# Side-chain chemistry at a nanobody interface with 2'-deoxynucleoside 5'-phosphate N-hydrolase 1

## The target and its site

The target is the enzyme 2'-deoxynucleoside 5'-phosphate N-hydrolase 1, and the binder is a nanobody of 114 residues.

Target sequence: MKMIYMNIYIAHSTEFDYKKELYDLIRQSGFNLEHKFILPHENSDEKFSSKEFFKNGCDLVIAEISYASTGMGIELGWANMFDIPIVCIYKKGSVLSRSLEEVCGEMIEYDNDIENVINKLLVNF

Starting nanobody: QVQLVESGGGLVQVGGSLRLSCVVSGSISSKDDVGWYRQAPGKRREMVADIINGEFIEYAGSVKGRFTISRDNAKKTSYLQMNNVKPEDTGVYYCRLFSRDNYWGQGTQVTVSS

Backbone model:
Amino acid sequence: MKMIYMNIYIAHSTEFDYKKELYDLIRQSGFNLEHKFILPHENSDEKFSSKEFFKNGCDLVIAEISYASTGMGIELGWANMFDIPIVCIYKKGSVLSRSLEEVCGEMIEYDNDIENVINKLLVNF
Amino acid sequence: QVQLVESGGGLVQVGGSLRLSCVVSGSISSKDDVGWYRQAPGKRREMVADIINGEFIEYAGSVKGRFTISRDNAKKTSYLQMNNVKPEDTGVYYCRLFSRDNYWGQGTQVTVSS
């Protein structure tokens, strides 16, 4: 028997249509119920308490880093300090900050297939 | 082996209340995550409420302020108190346990009628 469930935080910028491009894809995926996905803006406009979640509940952070975000950068810094694994995904052609190299344990490029990329990283994790 | 059994579903009028219970058989930890999910006809199963690591509680936006999740570790039971129910709350409600593995109950029907 393998331990296959995880509590997974999805970090991202608010500078794109993340509900359509990220949240809907995850919720409609075949892997949505194989793990617990925390989508921080799905259920409330209030700030999600990510620091507290990273302290004692989070198994993995998947960060969509195509768009710059101070808030996401702070969250990734917290996750890194709590030794939470961080996998970063980004759109082909994105210009990425070099500081992300210190917090992303893995950086994965995607084209138009973000669902497949997330599925593959979960299978390999 | 772990089994989850939901109870308390049924017919409830709009604006009414209903309390769902989920009894876990088998070995569990107070740190295991427990949750309630629901599936309406023609829709995907969605999260209603979770208790993560025994402490962090999350609600779906559509139920926040109306529903309350709780647990009784001594009875190995989780509860979903549903208040001020709406027609969109109609569906099959499943309890979920995140332990060493991912366990689901068989579901209990909740039908909200006007």

Residues are numbered sequentially along each chain, not by an antibody scheme. The site includes the target's strand residues Asn7 and Lys36, loop residues Tyr5, Leu33, Asn43, Glu46, Phe48 and Asn56, and helical residues Arg27 and Phe53. The nanobody meets it with all three CDR loops and part of its framework.

Nothing here is measured in a laboratory: the structures are computed, and so is the verdict on each effect. Every candidate is built on, and compared with, the best design so far, called the baseline. All changes are in the binder.

## CDR2 and CDR3 around target Lys36

The first candidate, E58S + R96H, is predicted to be tolerated, with no real gain or loss. In the baseline, the binder's Glu58 in CDR2 forms a salt bridge with target Lys36, and its Arg96 in CDR3 hydrogen-bonds to the backbone of target Leu33. Ser58 only grazes the target, while His96 rests against target Tyr5 and hydrogen-bonds to Lys36.

The pose also shifts. Binder Tyr37 and Asp50 make new contacts with Lys36, and binder Met47 meets target Arg27, while contacts with target Phe53 and Asn43 are lost. The new partners for the lysine may compensate for the missing salt bridge. The baseline is unchanged.

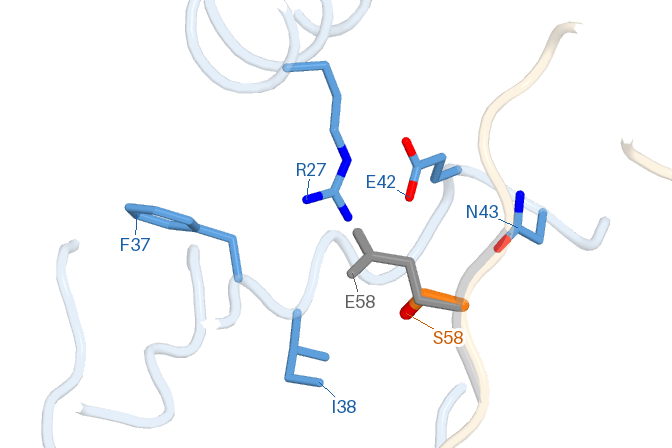
E58S near target Arg27, Ile38, Glu42 and Asn43, with the old binder laid onto the new pose, the old side chain in gray, the new one in orange and target residues in blue. The close-ups each come from a single predicted structure, whose polar contacts are dashed; only those that persist from model to model count as bonds in the text.

With R100A, the modelled interface neither improves nor deteriorates. The binder's Arg100 in CDR3 merely brushes target Lys2 and Tyr5, and alanine makes no lasting contact. The long, charged side chain appears to contribute little, and the change is not kept.

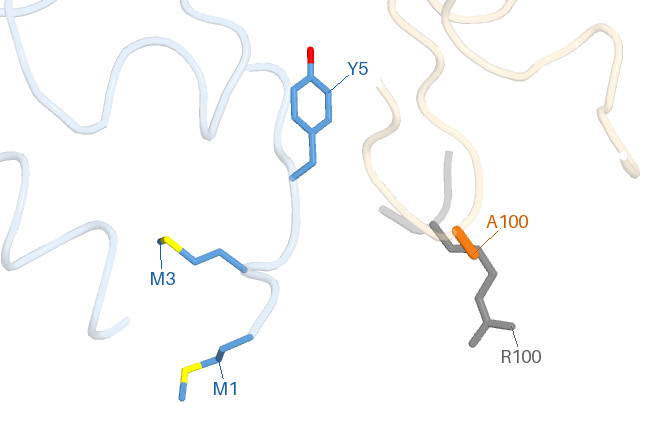
R100A beside target Met1, Met3 and Tyr5.

I52N is predicted to be severely damaging. In the baseline, the binder's Ile52 in CDR2 packs against target Lys36 and Phe53; with asparagine, no reliable pose emerges. Lysine has a hydrocarbon stem beneath its charged tip, so both partners offer nonpolar surface. A polar amide probably covers that surface poorly and is costly to shield from water.

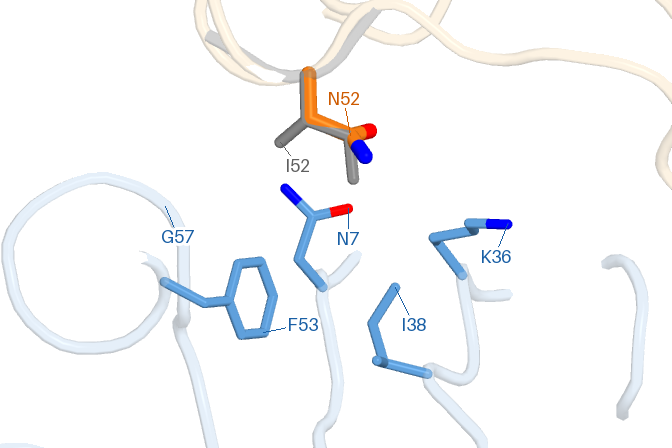
I52N laid onto the baseline pose, near target Asn7, Lys36, Ile38 and Phe53.

The modelled interface deteriorates sharply with F56G. The binder's Phe56, also in CDR2, lies against target Phe48, and the glycine variant cannot be placed with confidence. Glycine removes the aromatic ring and makes the backbone more flexible, and either effect could explain the loss.

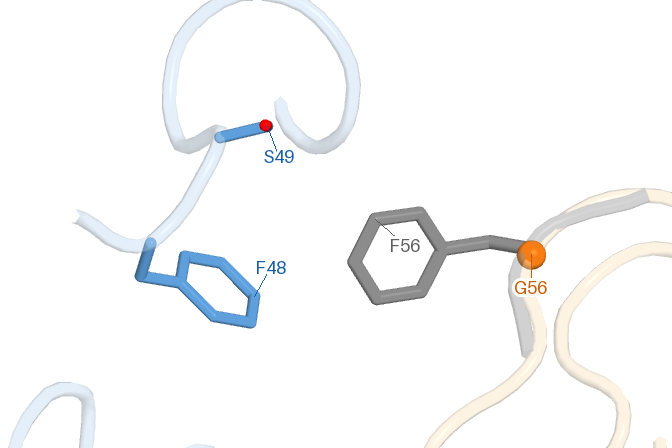
F56G laid onto the baseline pose, next to target Phe48 and Ser49.

I52M is predicted to be tolerated. Binder Met52 keeps the isoleucine's packing on target Lys36 and Phe53 and also reaches Ile38, while binder Phe56 moves from target Phe48 to Glu52. Set beside the asparagine result, this suggests that position 52 needs nonpolar character more than one exact shape. The extra reach brings no advantage, so isoleucine stays.

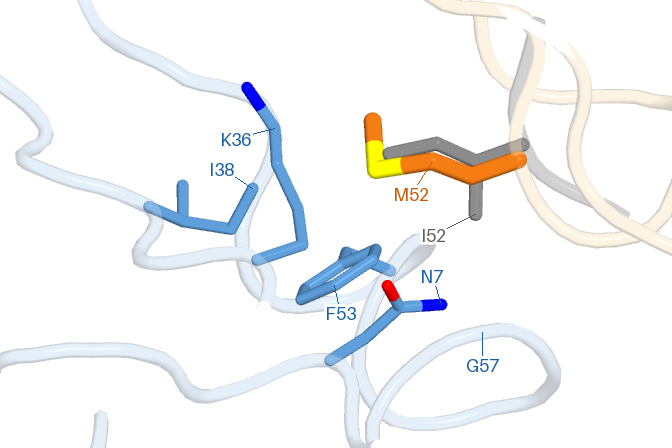
I52M among target Lys36, Ile38 and Phe53.

For R96F + F98L, both in CDR3, the prediction is one of heavy damage. The baseline's Arg96 hydrogen-bonds to the backbone of target Leu33, and its Phe98 packs on target Tyr5; the double variant has no dependable pose. Phenylalanine at 96 lacks the hydrogen-bonding groups that arginine and histidine both offer, and leucine at 98 may fit the tyrosine less well. Either change, or both, could be responsible.

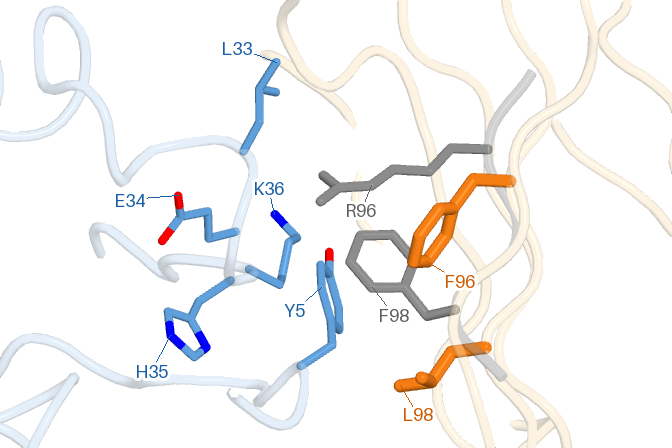
R96F + F98L near target Tyr5, Leu33, Glu34, His35 and Lys36.

E58N makes the modelled interface deteriorate greatly. The binder gives up the carboxylate that pairs with target Lys36, and no convincing pose remains. Asparagine is shorter and neutral, so it cannot reproduce that salt bridge. Serine cannot either, but it was tolerated alongside R96H in a shifted pose. The bridge therefore seems important unless the lysine finds other partners.

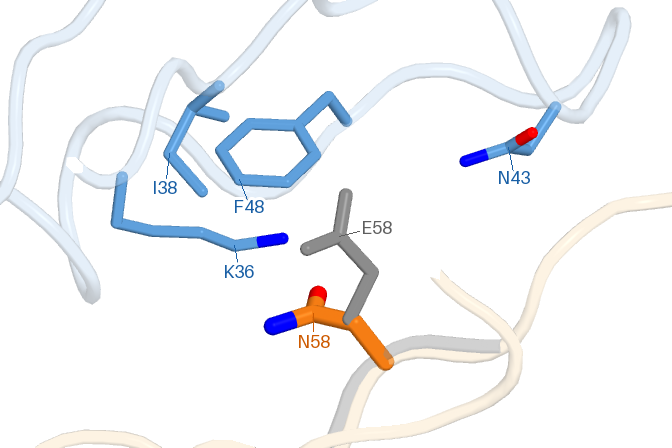
E58N laid onto the baseline pose, near target Lys36, Ile38, Asn43 and Phe48.

N53G leaves the modelled interface essentially level. The binder's Asn53 in CDR2 packs against target Asn56 and hydrogen-bonds to its backbone, whereas glycine has no persistent contact. That hydrogen bond appears dispensable, perhaps because water can replace it. The baseline retains asparagine.

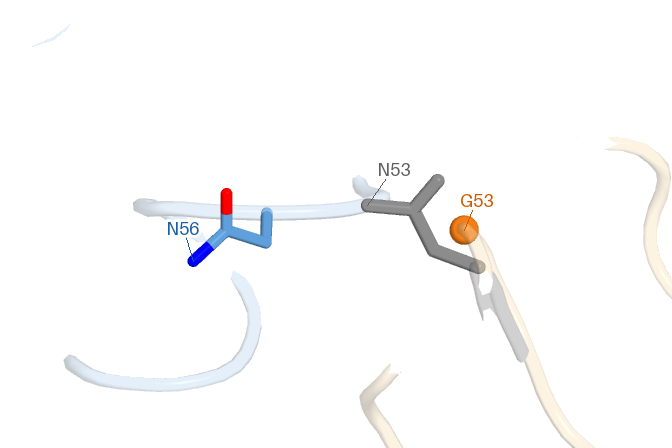
N53G beside target Asn56.

## CDR3 beside target Tyr5

S99Y is predicted to be tolerated, without benefit. The binder's Ser99 only skims target Tyr5, and the much larger tyrosine settles on no target residue. An aromatic ring probably adds nothing unless it points toward a partner, and this one is not carried forward.

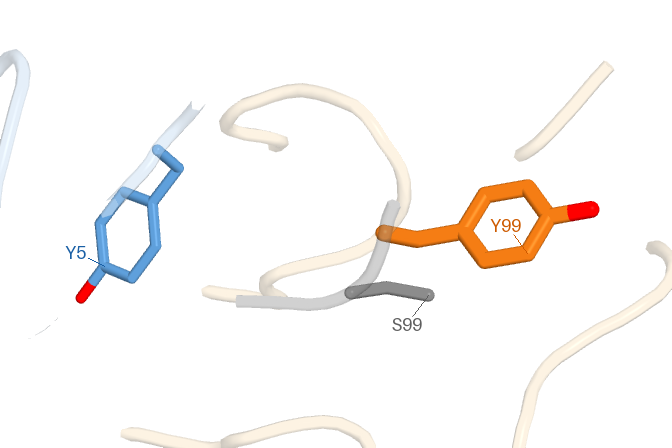
S99Y with target Tyr5.

With F98M, the modelled interface improves. Binder Met98 packs on target Tyr5 just as Phe98 does, so the contacts alone do not explain the gain. A flexible, unbranched side chain may settle against the tyrosine more easily than a rigid ring. This candidate becomes the baseline.

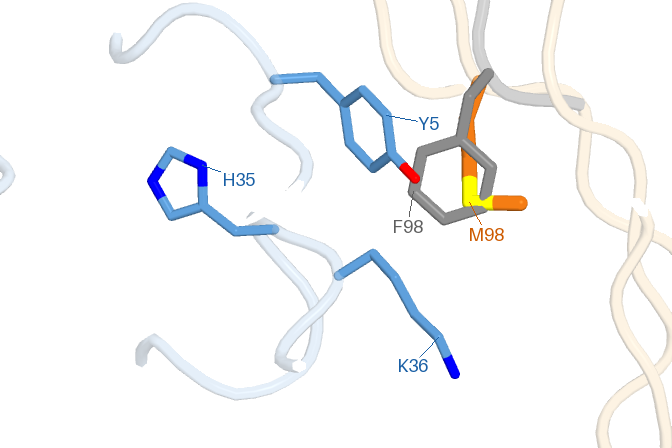
F98M near target Tyr5, His35 and Lys36.

The pair I52V + S99N is predicted to be tolerated. In CDR2, the binder's Val52 packs on target Lys36 as isoleucine does, and in CDR3 its Asn99 stays as marginal to target Tyr5 as serine. Valine fits the view that several nonpolar side chains can serve at 52. Neither change is kept.

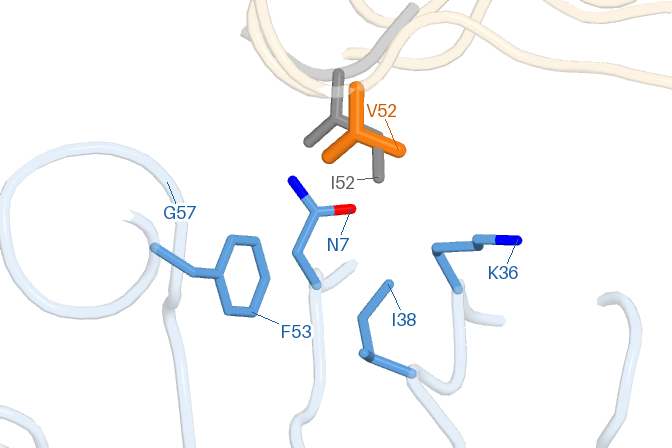
I52V near target Lys36, Ile38 and Phe53.

R100G has no appreciable effect on the modelled interface. The binder's arginine grazes target Ile4 and Tyr5, and glycine grazes Met3 and Tyr5. Elsewhere, binder Glu58 gains a hydrogen bond to target Asn43. As with alanine, removing the arginine side chain seems to cost little, and the baseline stands.

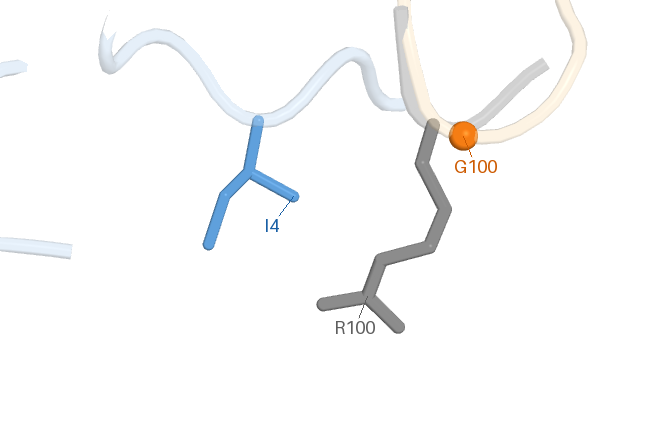
R100G beside target Ile4.

## CDR1 and the neighbouring loops

D33N is predicted to be strongly advantageous. The binder's Asp33 in CDR1 hydrogen-bonds to target Asn7, while Asn33 bonds to both Asn7 and Tyr5. Binder Asp50 now packs on target Lys36, and the gain comes despite binder Glu58 approaching the like-charged target Glu42.

The two side chains are almost the same size, but asparagine is neutral and can donate as well as accept hydrogen bonds. It may suit these uncharged partners better than a carboxylate, which is costly to strip of water. Asn33 joins Met98 in the new baseline.

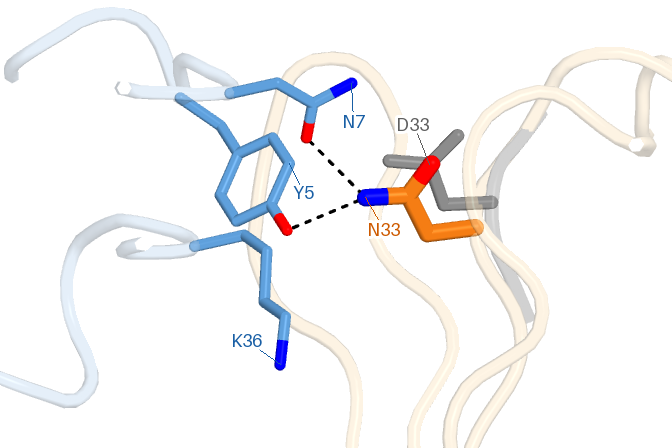
D33N with target Tyr5, Asn7 and Lys36.

Under N33D + N53I, the modelled interface deteriorates severely. In the baseline, binder Asn33 hydrogen-bonds to target Tyr5 and Asn7, while binder Asn53 bonds to the backbone of target Asn56 and packs on Gly57. The variant yields no trustworthy pose. Undoing the previous gain probably accounts for some of the loss. A branched isoleucine may also crowd a spot where glycine was tolerated, but its share is not isolated.

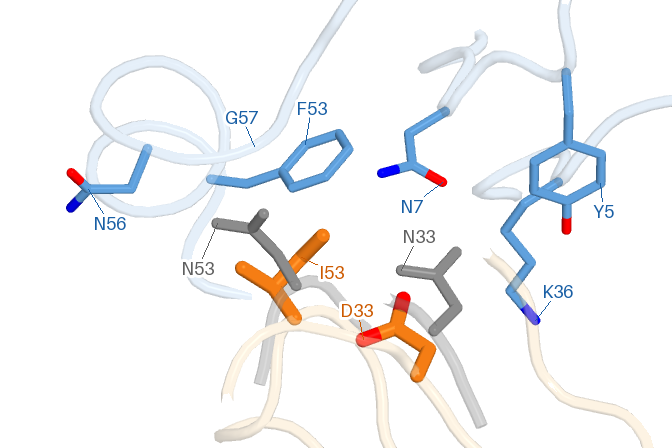
N33D + N53I near target Tyr5, Asn7, Asn56 and Gly57.

V34I + R100G is predicted to be advantageous. Position 34 in the binder's CDR1 has no steady contact with the target as either valine or isoleucine. In this baseline, binder Arg100 shares a backbone-to-backbone hydrogen bond with target Tyr5, which Gly100 only brushes. Binder Met98, meanwhile, gains packing on target Lys36.

The benefit may be indirect, with isoleucine adjusting the nanobody's internal packing or glycine letting CDR3 relax. R100G alone made no difference in an earlier baseline, but V34I is not tested alone, so neither can take the credit. Both are carried forward.

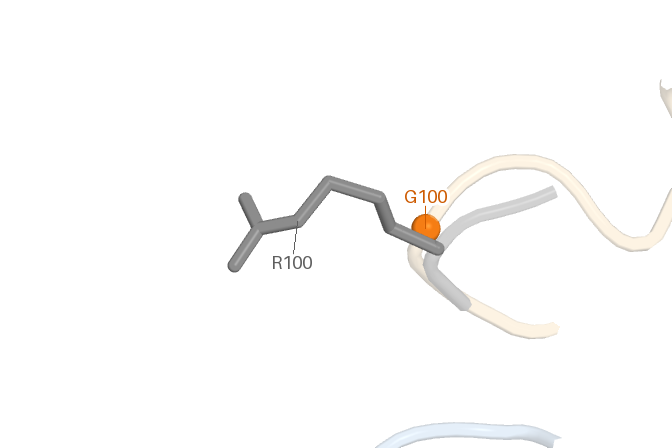
R100G, with no target residue close enough to be drawn.

N33D on its own is predicted to be damaging. In this baseline, binder Asn33 hydrogen-bonds to target Asn7 but not to Tyr5, and aspartate keeps the Asn7 bond. Since the partner is the same, the preference for asparagine probably reflects its neutrality or its ability to donate a hydrogen bond, more than the Tyr5 contact seen earlier. Asn33 remains.

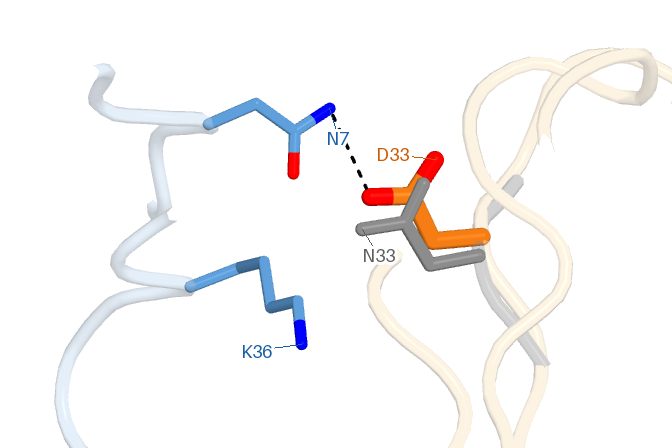
N33D beside target Asn7 and Lys36.

E55D + E58L, both in CDR2, is predicted to be highly damaging. The binder's Glu55 hydrogen-bonds to target Asn56, which the shorter aspartate scarcely reaches. Binder Leu58 packs on target Phe48 but forfeits the salt bridge with Lys36. Further away, binder Arg45, Arg96 and Asn102 lose contacts with target Leu33, His35 and Glu34, respectively.

The result agrees with E58N and suggests that nonpolar packing does not replace the charge pair, although E55D may contribute. The baseline is retained.

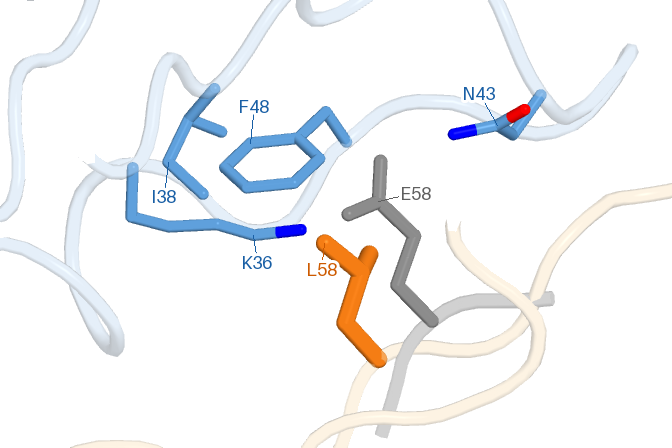
E58L near target Lys36, Ile38, Asn43 and Phe48.

## The interface as a whole

The best design carries D33N + V34I + F98M + R100G. Its modelled interface is far better than that of the starting nanobody and is predicted with confidence.

Final nanobody: QVQLVESGGGLVQVGGSLRLSCVVSGSISSKDNIGWYRQAPGKRREMVADIINGEFIEYAGSVKGRFTISRDNAKKTSYLQMNNVKPEDTGVYYCRLMSGDNYWGQGTQVTVSS

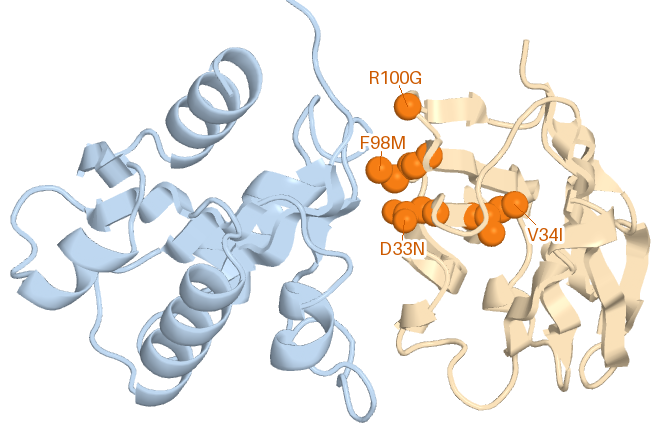
The final complex, with the target in pale blue, the binder in pale orange and the side chains that differ from the start as orange spheres.

The predictions favor a binder that surrounds target Lys36 with both charge and nonpolar surface. Binder Asp50 and Glu58 form salt bridges with it, while Ile52 and Met98 pack against it. Methionine and valine also appear acceptable at 52. At binder position 56 they favor keeping the phenylalanine, which in the final model rests on target Glu52 and Phe53.

Around target Tyr5 and Asn7, they favor a neutral amide at binder position 33 and methionine over phenylalanine at 98. Binder Arg96 and Asn102 hydrogen-bond to the target backbone between Leu33 and His35, and framework residues Tyr37, Arg45 and Trp104 cover Leu33, although only Arg96 among these is varied. Binder positions 99 and 100 accept the substitutions tried, 53 accepts glycine, and Ile34 is favored in combination with Gly100.

The predictions argue against a carboxylate at binder position 33, a polar amide at 52, glycine at 56, and removing the negative charge at 58 without giving target Lys36 another partner. They also disfavor Phe96 together with Leu98, and counsel caution over Ile53 and Asp55, each seen only within a damaging pair.